A nanobody against a Trichoderma CFEM domain-containing protein

A histidine stood where a loop ran into a helix on the target, a CFEM domain-containing protein from Trichoderma. Around it lay acidic side chains, a patch of isoleucine and proline, and exposed loop backbone. The binder was a nanobody of 117 residues. All structures and binding effects described here were computed, and none was measured.

Target sequence: MKFSITFITLISTVFGQLGNIPSCAVNCIEQSVVKVTGCGSTDVDCACPHFDDIENDAIPCVISSQGCGPNANHDQIVAAAQDLCAGHE

Starting nanobody: EVQLVESGGGLVQPGGSLRLSCAASGGTFSSAFMGWFRQAPGKEREFVAAIRLSRGRRAYADSVKGRFTISADNSKNTAYLQMNSLKPEDTAVYYCAKFGTGEDVDWGQGTLVTVSS

Predicted starting complex, target first:
Amino acid sequence: MKFSITFITLISTVFGQLGNIPSCAVNCIEQSVVKVTGCGSTDVDCACPHFDDIENDAIPCVISSQGCGPNANHDQIVAAAQDLCAGHE
Amino acid sequence: EVQLVESGGGLVQPGGSLRLSCAASGGTFSSAFMGWFRQAPGKEREFVAAIRLSRGRRAYADSVKGRFTISADNSKNTAYLQMNSLKPEDTAVYYCAKFGTGEDVDWGQGTLVTVSS
Repeated sequence: MKFSITFITLISTVFGQLGNIPSCAVNCIEQSVVKVTGCGSTDVDCACPHFDDIENDAIPCVISSQGCGPNANHDQIVAAAQDLCAGHE
Repeated sequence: EVQLVESGGGLVQPGGSLRLSCAASGGTFSSAFMGWFRQAPGKEREFVAAIRLSRGRRAYADSVKGRFTISADNSKNTAYLQMNSLKPEDTAVYYCAKFGTGEDVDWGQGTLVTVSS
């Protein structure tokens, strides 16, 4: 099993909130955070001001077969991510 | 009860342009994406572009960014895909879709786009 050390640095605080984001979307969002912003993939203080850009970039991954698929409830995923970003925007 | 009526496909030379339309009927789409997926022979159906009808949110596959533009006319429940700078690898059947609701995807009938000399 492979993991990133940068994920481990923030895991204890972010995993509590990421538990509300469906697991199928988490990897897509983390990839988009790094791609769009250059922030650490779980650095909410860095990433959250860029919420809209990250959401737009993550959509293709989330709706793909490697993400949640096109049947996913996008509003539910966005709401969970908004809740994670509360106070960091 | 949702019906998606597609139009605008055809044969075009590389570098050319086409505009696809998708008119939706049957219900309220406020929480949905409307957009296009495409499927070339021997490949999986892949996402192309989408717009969220209620929020104007737009997303594009990396392969089409800068070349394709999605838009919508909310008064007509119609989405448009402007495809510019077309390449042979854009050749596919393009399916309009309403999706992202947690329910099954609503698919259009598909329209063929062929980019060839």

Residues were numbered sequentially along each chain, without an antibody numbering scheme. In the starting model, the binder's F33 lay against that histidine, H74, and against target I59. Framework residues F37 and F47 covered target I63, while the CDR2 arginines R52 and R57 faced the acidic groups. CDR3 formed backbone hydrogen bonds along target P70 to H74. Each mutant was compared with its parent, the best design up to that point.

In terms of predicted binding, G100->L was a large step backward from the parent. This CDR3 glycine had made backbone hydrogen bonds to target P70 and H74, whereas the mutant could not be placed reliably on the target. Glycine allows close approach and unusual backbone angles, and leucine probably denied the loop one or both.

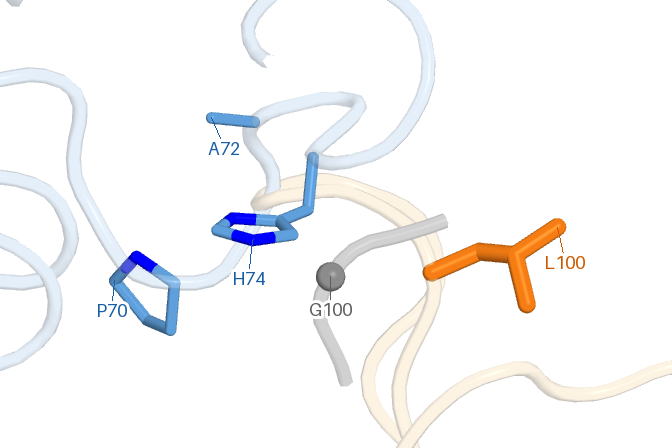
G100->L overlaid on the parent's pose near target P70, A72 and H74, with the old side chain gray, the new one orange and target residues blue. Dashes in these pictures mark polar contacts in a single prediction; the text follows the consensus of the predictions, so the two can differ.

D104->S made essentially no computed difference to complex formation. Aspartate and serine at this CDR3 position both merely grazed target N71, so the negative charge seemed to contribute little. The parent was kept.

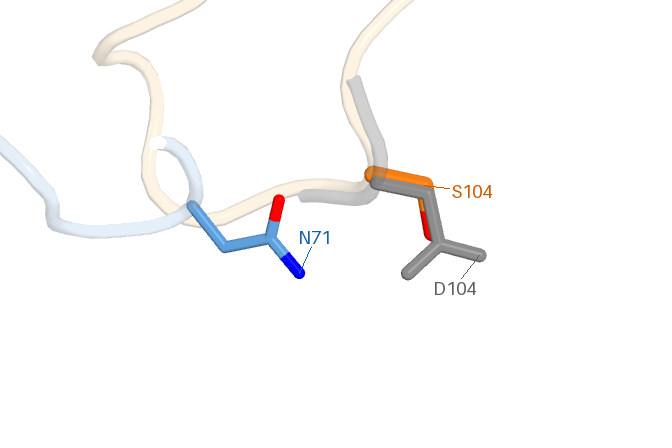
D104->S beside target N71.

In the F33->L mutant, predicted recognition of the target was much poorer than in the parent. The CDR1 phenylalanine had rested against target I59 and H74, and with leucine no dependable arrangement of the complex emerged. Leucine is also hydrophobic, but it lacks the broad, flat ring that may have been needed to span these residues.

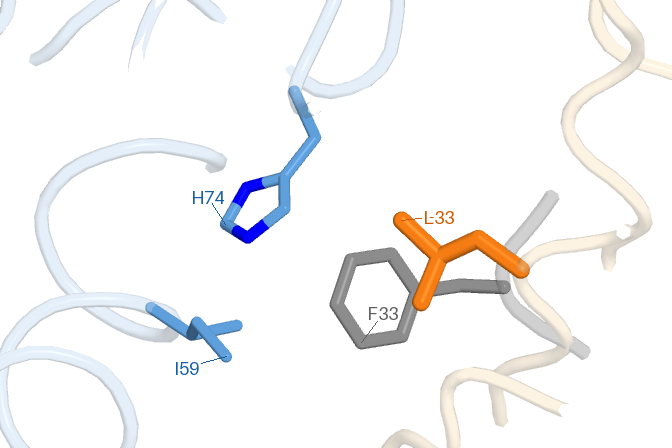
F33->L overlaid on the parent's pose, with target I59 and H74.

When R52->N/R55->A/R58->F was modeled, it appeared to leave binding about the same. Within CDR2, N52 gave up the arginine's salt bridges to target E55 and D75 and only brushed H74. A55 lost a faint contact with target Q82, and F58, like the arginine before it, skimmed target N56. The salt bridges were apparently dispensable, although the mutations could have offset one another. None was retained.

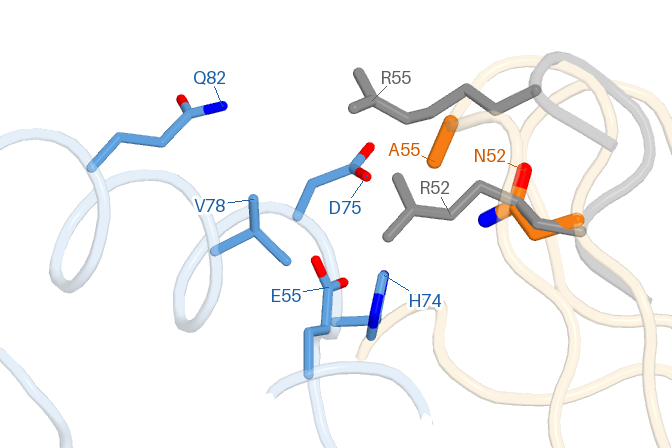
R52->N/R55->A with target E55, H74, D75, V78 and Q82.

With R52->Y, predicted binding went up. In place of the salt bridges to target E55 and D75, the tyrosine lay against H74 and hydrogen-bonded to D75. A ring bearing a hydroxyl could plausibly serve both the histidine and its acidic neighbor. The gain came despite the loss of a salt bridge from binder D62 to target K35 and a backbone hydrogen bond from binder T101 to target A72. This mutant became the parent.

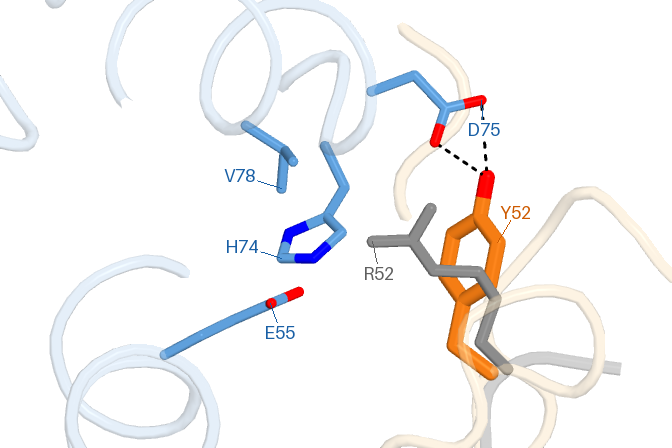
R52->Y with target E55, H74, D75 and V78.

T101->V was a major setback for predicted binding. The CDR3 threonine had only light contact with target N71, A72 and N73, yet the valine mutant had no reliable placement. Valine is nearly the same shape but has a methyl in place of the hydroxyl. The hydroxyl may have suited these polar surroundings or helped shape the loop, though the contacts did not show how.

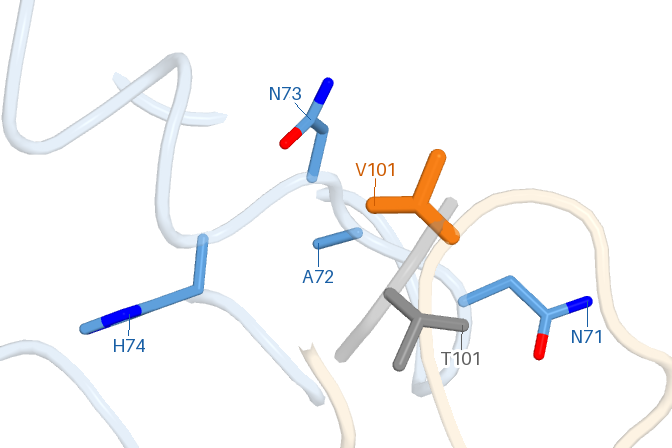
T101->V with target N71, A72, N73 and H74.

For Y52->L/E103->N/D104->S, the computed consequence was a large loss. Y52 had engaged target H74 and D75, while E103 and D104 in CDR3 had scarcely reached target N71. The mutant yielded no credible complex. Removal of the tyrosine's ring and hydroxyl was a reasonable suspect, and D104->S had been harmless earlier, but E103->N could not be excluded.

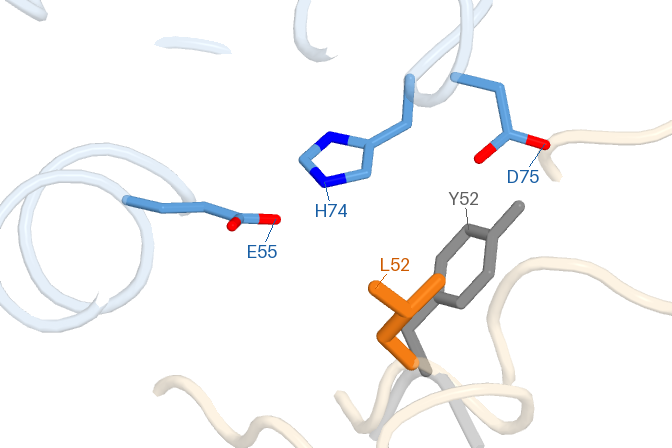
Y52->L overlaid on the parent's pose, with target E55, H74 and D75.

In the F99->V/T101->D/E103->N mutant, modeled recognition fell far below that of the parent. F99 had covered target I63 and P70, with T101 and E103 lightly touching the target loop, and the altered CDR3 found no convincing fit. Valine offered less nonpolar surface, and aspartate brought negative charge toward an already acidic site. Either might have hurt, but the effects were not separated.

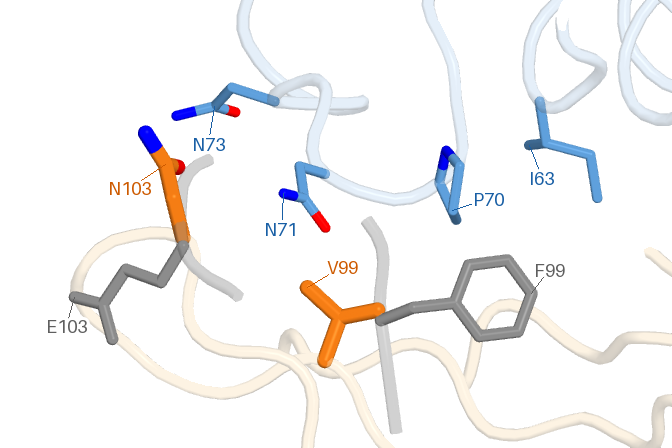
F99->V/E103->N overlaid on the parent's pose, with target I63, P70, N71 and N73.

Modeling R57->K/T101->S/G102->T suggested that it enhanced binding. K57 preserved the salt bridges to target D52 and E55 and the hydrogen bond to N56, and now also lay along I59. Where threonine had made only glancing contacts, S101 formed a backbone hydrogen bond to target N73 and a hydrogen bond to D75. T102 gave up the glycine's backbone bond to target N71 and just grazed A72 and N73.

The surrounding interface shifted too. Binder F33 reached target I63, F37 reached P70, and Y52 moved from H74 to V78, while backbone bonds from binder G100 to target P70 and from V105 to N71 disappeared. Better seating on the nonpolar patch may have outweighed those losses. No single mutation could be credited, and all three passed into the new parent.

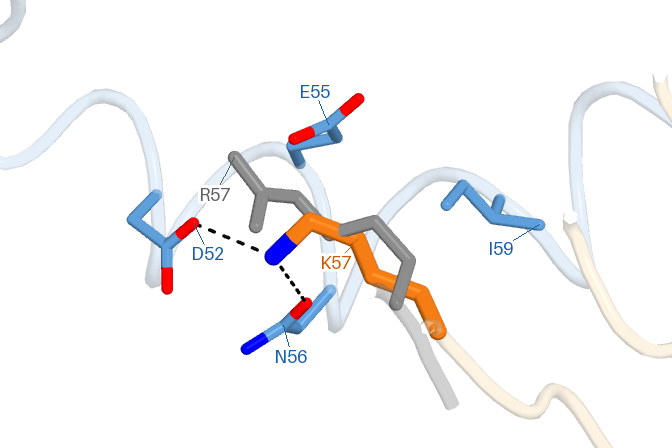
R57->K with target D52, E55, N56 and I59.

With R55->W, predicted binding went down sharply. In this parent, the CDR2 arginine formed a salt bridge with target E55 and leaned against E55 and V78. Tryptophan held no lasting contact, and others were lost, including binder F33 with target H74 and Y52 with V78. Bulk evidently did not replace a flexible, charged side chain. Alanine had been tolerated here in an earlier combination, but at that stage the arginine had hardly touched the target.

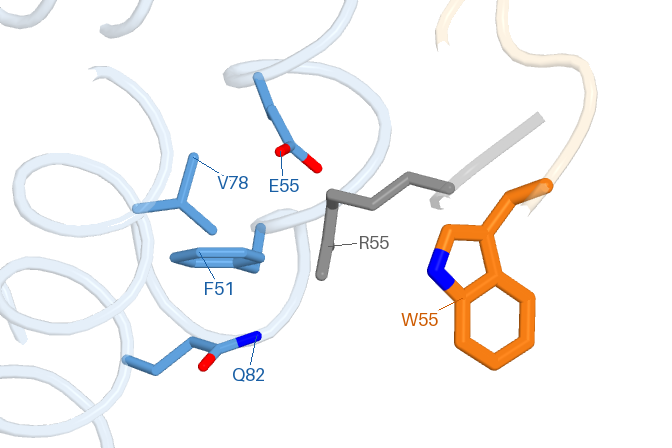
R55->W with target F51, E55, V78 and Q82.

In terms of computed binding, K57->R/S101->T/E103->D was far behind the parent. R57 still paired with target D52 and E55 but lost I59 and N56. T101 exchanged the serine's bonds to target N73 and D75 for a backbone bond to A72, and the shorter D103 lost the glutamate's hold on N71 and A72. Binder Y52 gained contact with H74 and D75, but F33 and F37 left target I63, F37 left P70, and binder K65 approached the like-charged target K35. Individually conservative changes seemed together to have unseated the nonpolar contacts.

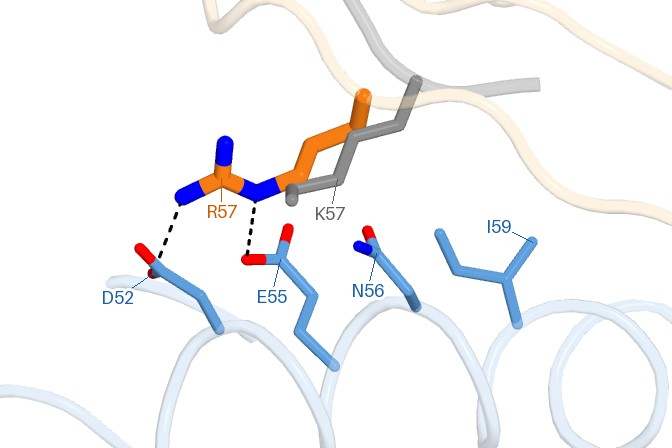
K57->R with target D52, E55, N56 and I59.

F33->M brought a large predicted loss in complex formation. Methionine still met target I59 and H74 but no longer reached I63, and binder R55 stopped leaning against target E55. Together with the leucine result, this suggested that position 33 needed the breadth and rigidity of a ring as well as hydrophobicity.

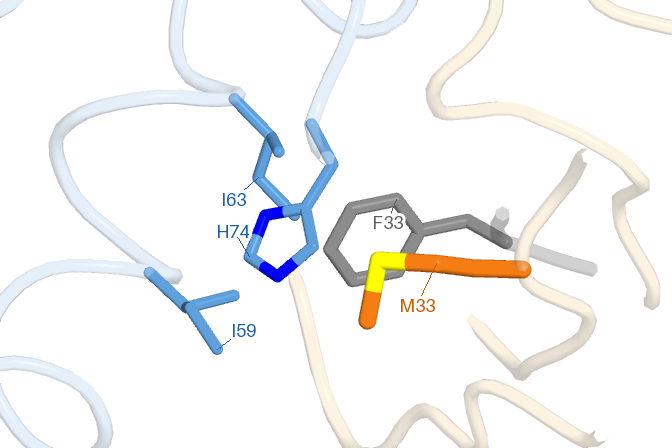
F33->M with target I59, I63 and H74.

In the A50->S/F99->L/G100->Q mutant, recognition was predicted to be much weaker. A50 in CDR2 had been at the fringe of target I63, F99 had lain against I63, P70 and H74, and G100 had made backbone bonds to H74 and D75. No trustworthy complex was obtained. Losing the glycine could have been enough, given the earlier leucine at position 100, but the other mutations may have contributed.

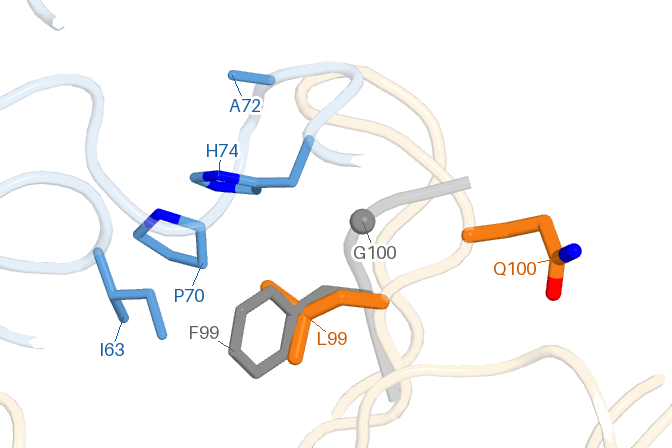
F99->L/G100->Q overlaid on the parent's pose, with target I63, P70, A72 and H74.

T102->H, when modeled, appeared to impair binding severely. The CDR3 threonine had only skimmed target A72 and N73, yet the histidine mutant could not be positioned with any certainty. The contacts did not explain this. Since glycine and threonine had both been accommodated, the ring may have been too large for the loop's path.

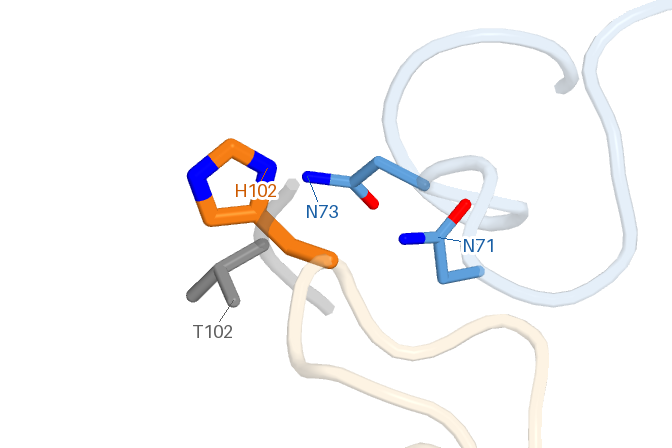
T102->H with target N71 and N73.

With R55->G, expected binding dropped steeply. Glycine kept neither the salt bridge to target E55 nor the contact with V78. Binder Y52 also lost V78, F99 lost H74, and S101 lost its hydrogen bond to D75. With both a larger and a smaller replacement faring badly in this parent, the arginine seemed to help hold the wider interface in place.

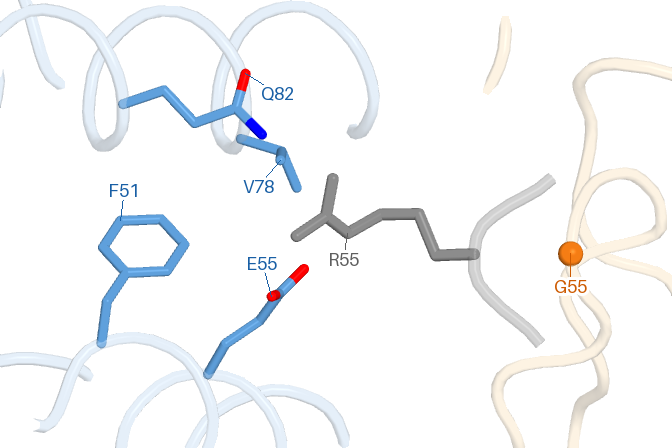
R55->G with target F51, E55, V78 and Q82.

S101->N was a long step backward in predicted binding. The serine's hydrogen bonds to target N73 and D75 gave way to slight contacts with N71, A72 and N73. Binder Y52 and R55 gained contacts around target H74, but F33 and F37 again withdrew from I63, and F37 from P70. Polarity alone was apparently insufficient, and a small hydroxyl-bearing side chain seemed to fit best.

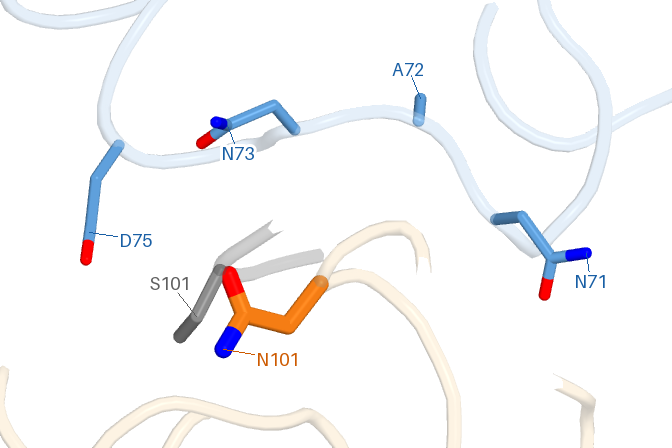
S101->N with target N71, A72, N73 and D75.

For R58->I, the computed consequence for complex formation was a gain. Neither side chain at this CDR2 position made a persistent contact with the target. Binder Y52 shifted from target V78 onto D75, and R55 and K57 no longer lay against target E55, although their salt bridges remained. Isoleucine favors an extended backbone and might have steadied this part of the nanobody, but the contacts gave no clear explanation. The mutant became the parent.

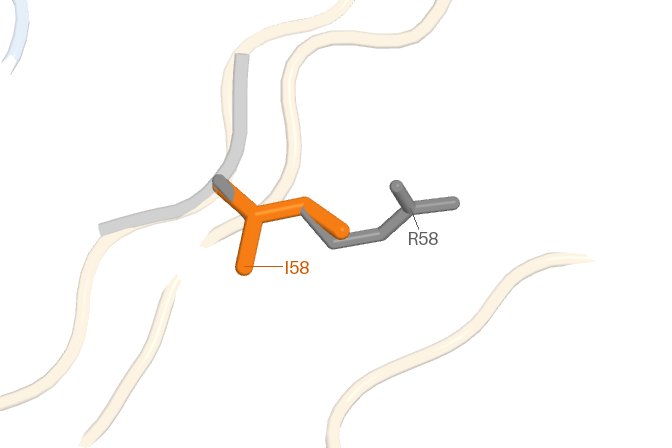
R58->I, with no target residue near enough to be drawn.

In the K57->Y mutant, predicted recognition was far poorer than in the parent. Lysine had provided a salt bridge to target E55, a hydrogen bond to N56 and contact with I59. Tyrosine hydrogen-bonded to D52 and E55 and rested against E55 and I59, but carried no charge. Binder Y52 slipped from target D75 to V78, and a new salt bridge from binder R55 to target D52 did not compensate. This acidic stretch appeared to favor a positive charge at position 57.

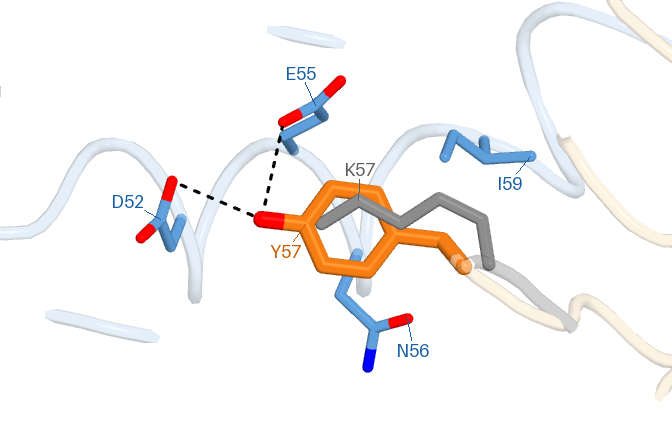
K57->Y with target D52, E55, N56 and I59.

L53->V was modeled as leaving binding largely unaffected. Neither residue at this CDR2 position maintained contact with the target, and the only gain was a contact between binder R55 and target D75. Shortening a side chain outside the interface seemed to matter little, and the parent was kept.

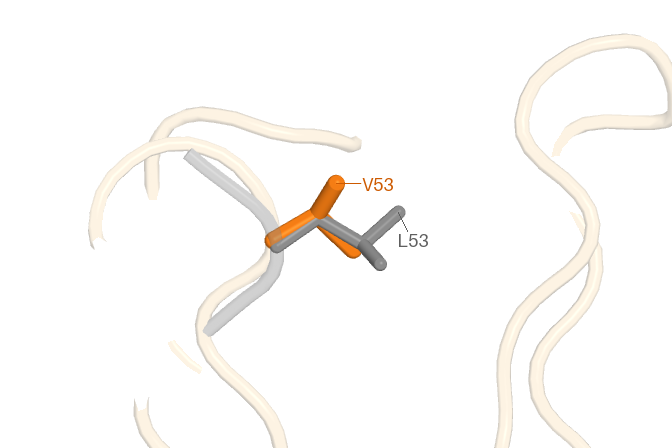
L53->V, with no target residue close enough to be shown.

The best design overall carried R52->Y/R57->K/R58->I/T101->S/G102->T. It was predicted to bind far better than the starting nanobody, and its interface was modeled with confidence.

Final nanobody: EVQLVESGGGLVQPGGSLRLSCAASGGTFSSAFMGWFRQAPGKEREFVAAIYLSRGKIAYADSVKGRFTISADNSKNTAYLQMNSLKPEDTAVYYCAKFGSTEDVDWGQGTLVTVSS

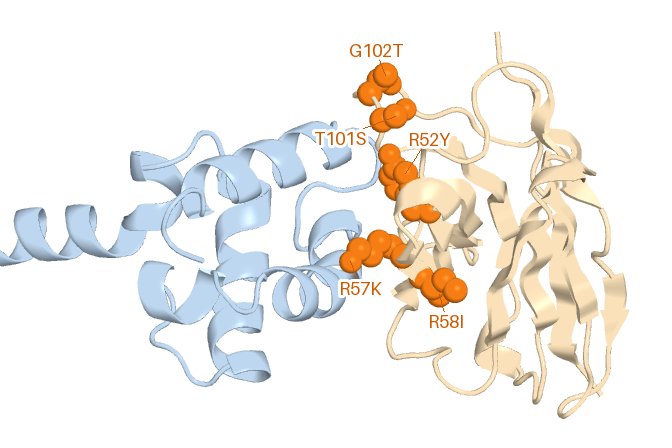
The whole final complex, with the target pale blue, the binder pale orange and side chains that differ from the start as orange spheres.

The predictions favored aromatic cover over the nonpolar patch of target I59, P60, I63 and P70, supplied by binder F33, F37, F47 and F99, with A59, V105 and W107 alongside. The evidence was strongest at position 33, where both aliphatic replacements fared badly. Position 99 was changed only in combinations, and the framework contacts were never mutated. On the acidic side, the models favored R55 and K57 opposite target E55, but a tyrosine at binder position 52 opposite D75. Isoleucine was preferred to arginine at position 58, apparently for indirect reasons.

Along target N71 to D75, the predictions favored a compact CDR3 able to make backbone hydrogen bonds, with glycine at 100, a small hydroxyl-bearing residue at 101 and a modest side chain such as threonine at 102. Positions 53 and 104 tolerated the changes tried. The models argued against adding bulk at positions 100 to 102, removing the hydroxyl at 101 or the ring at 33, and giving up the positive charges at 55 and 57 once they were engaged with the target.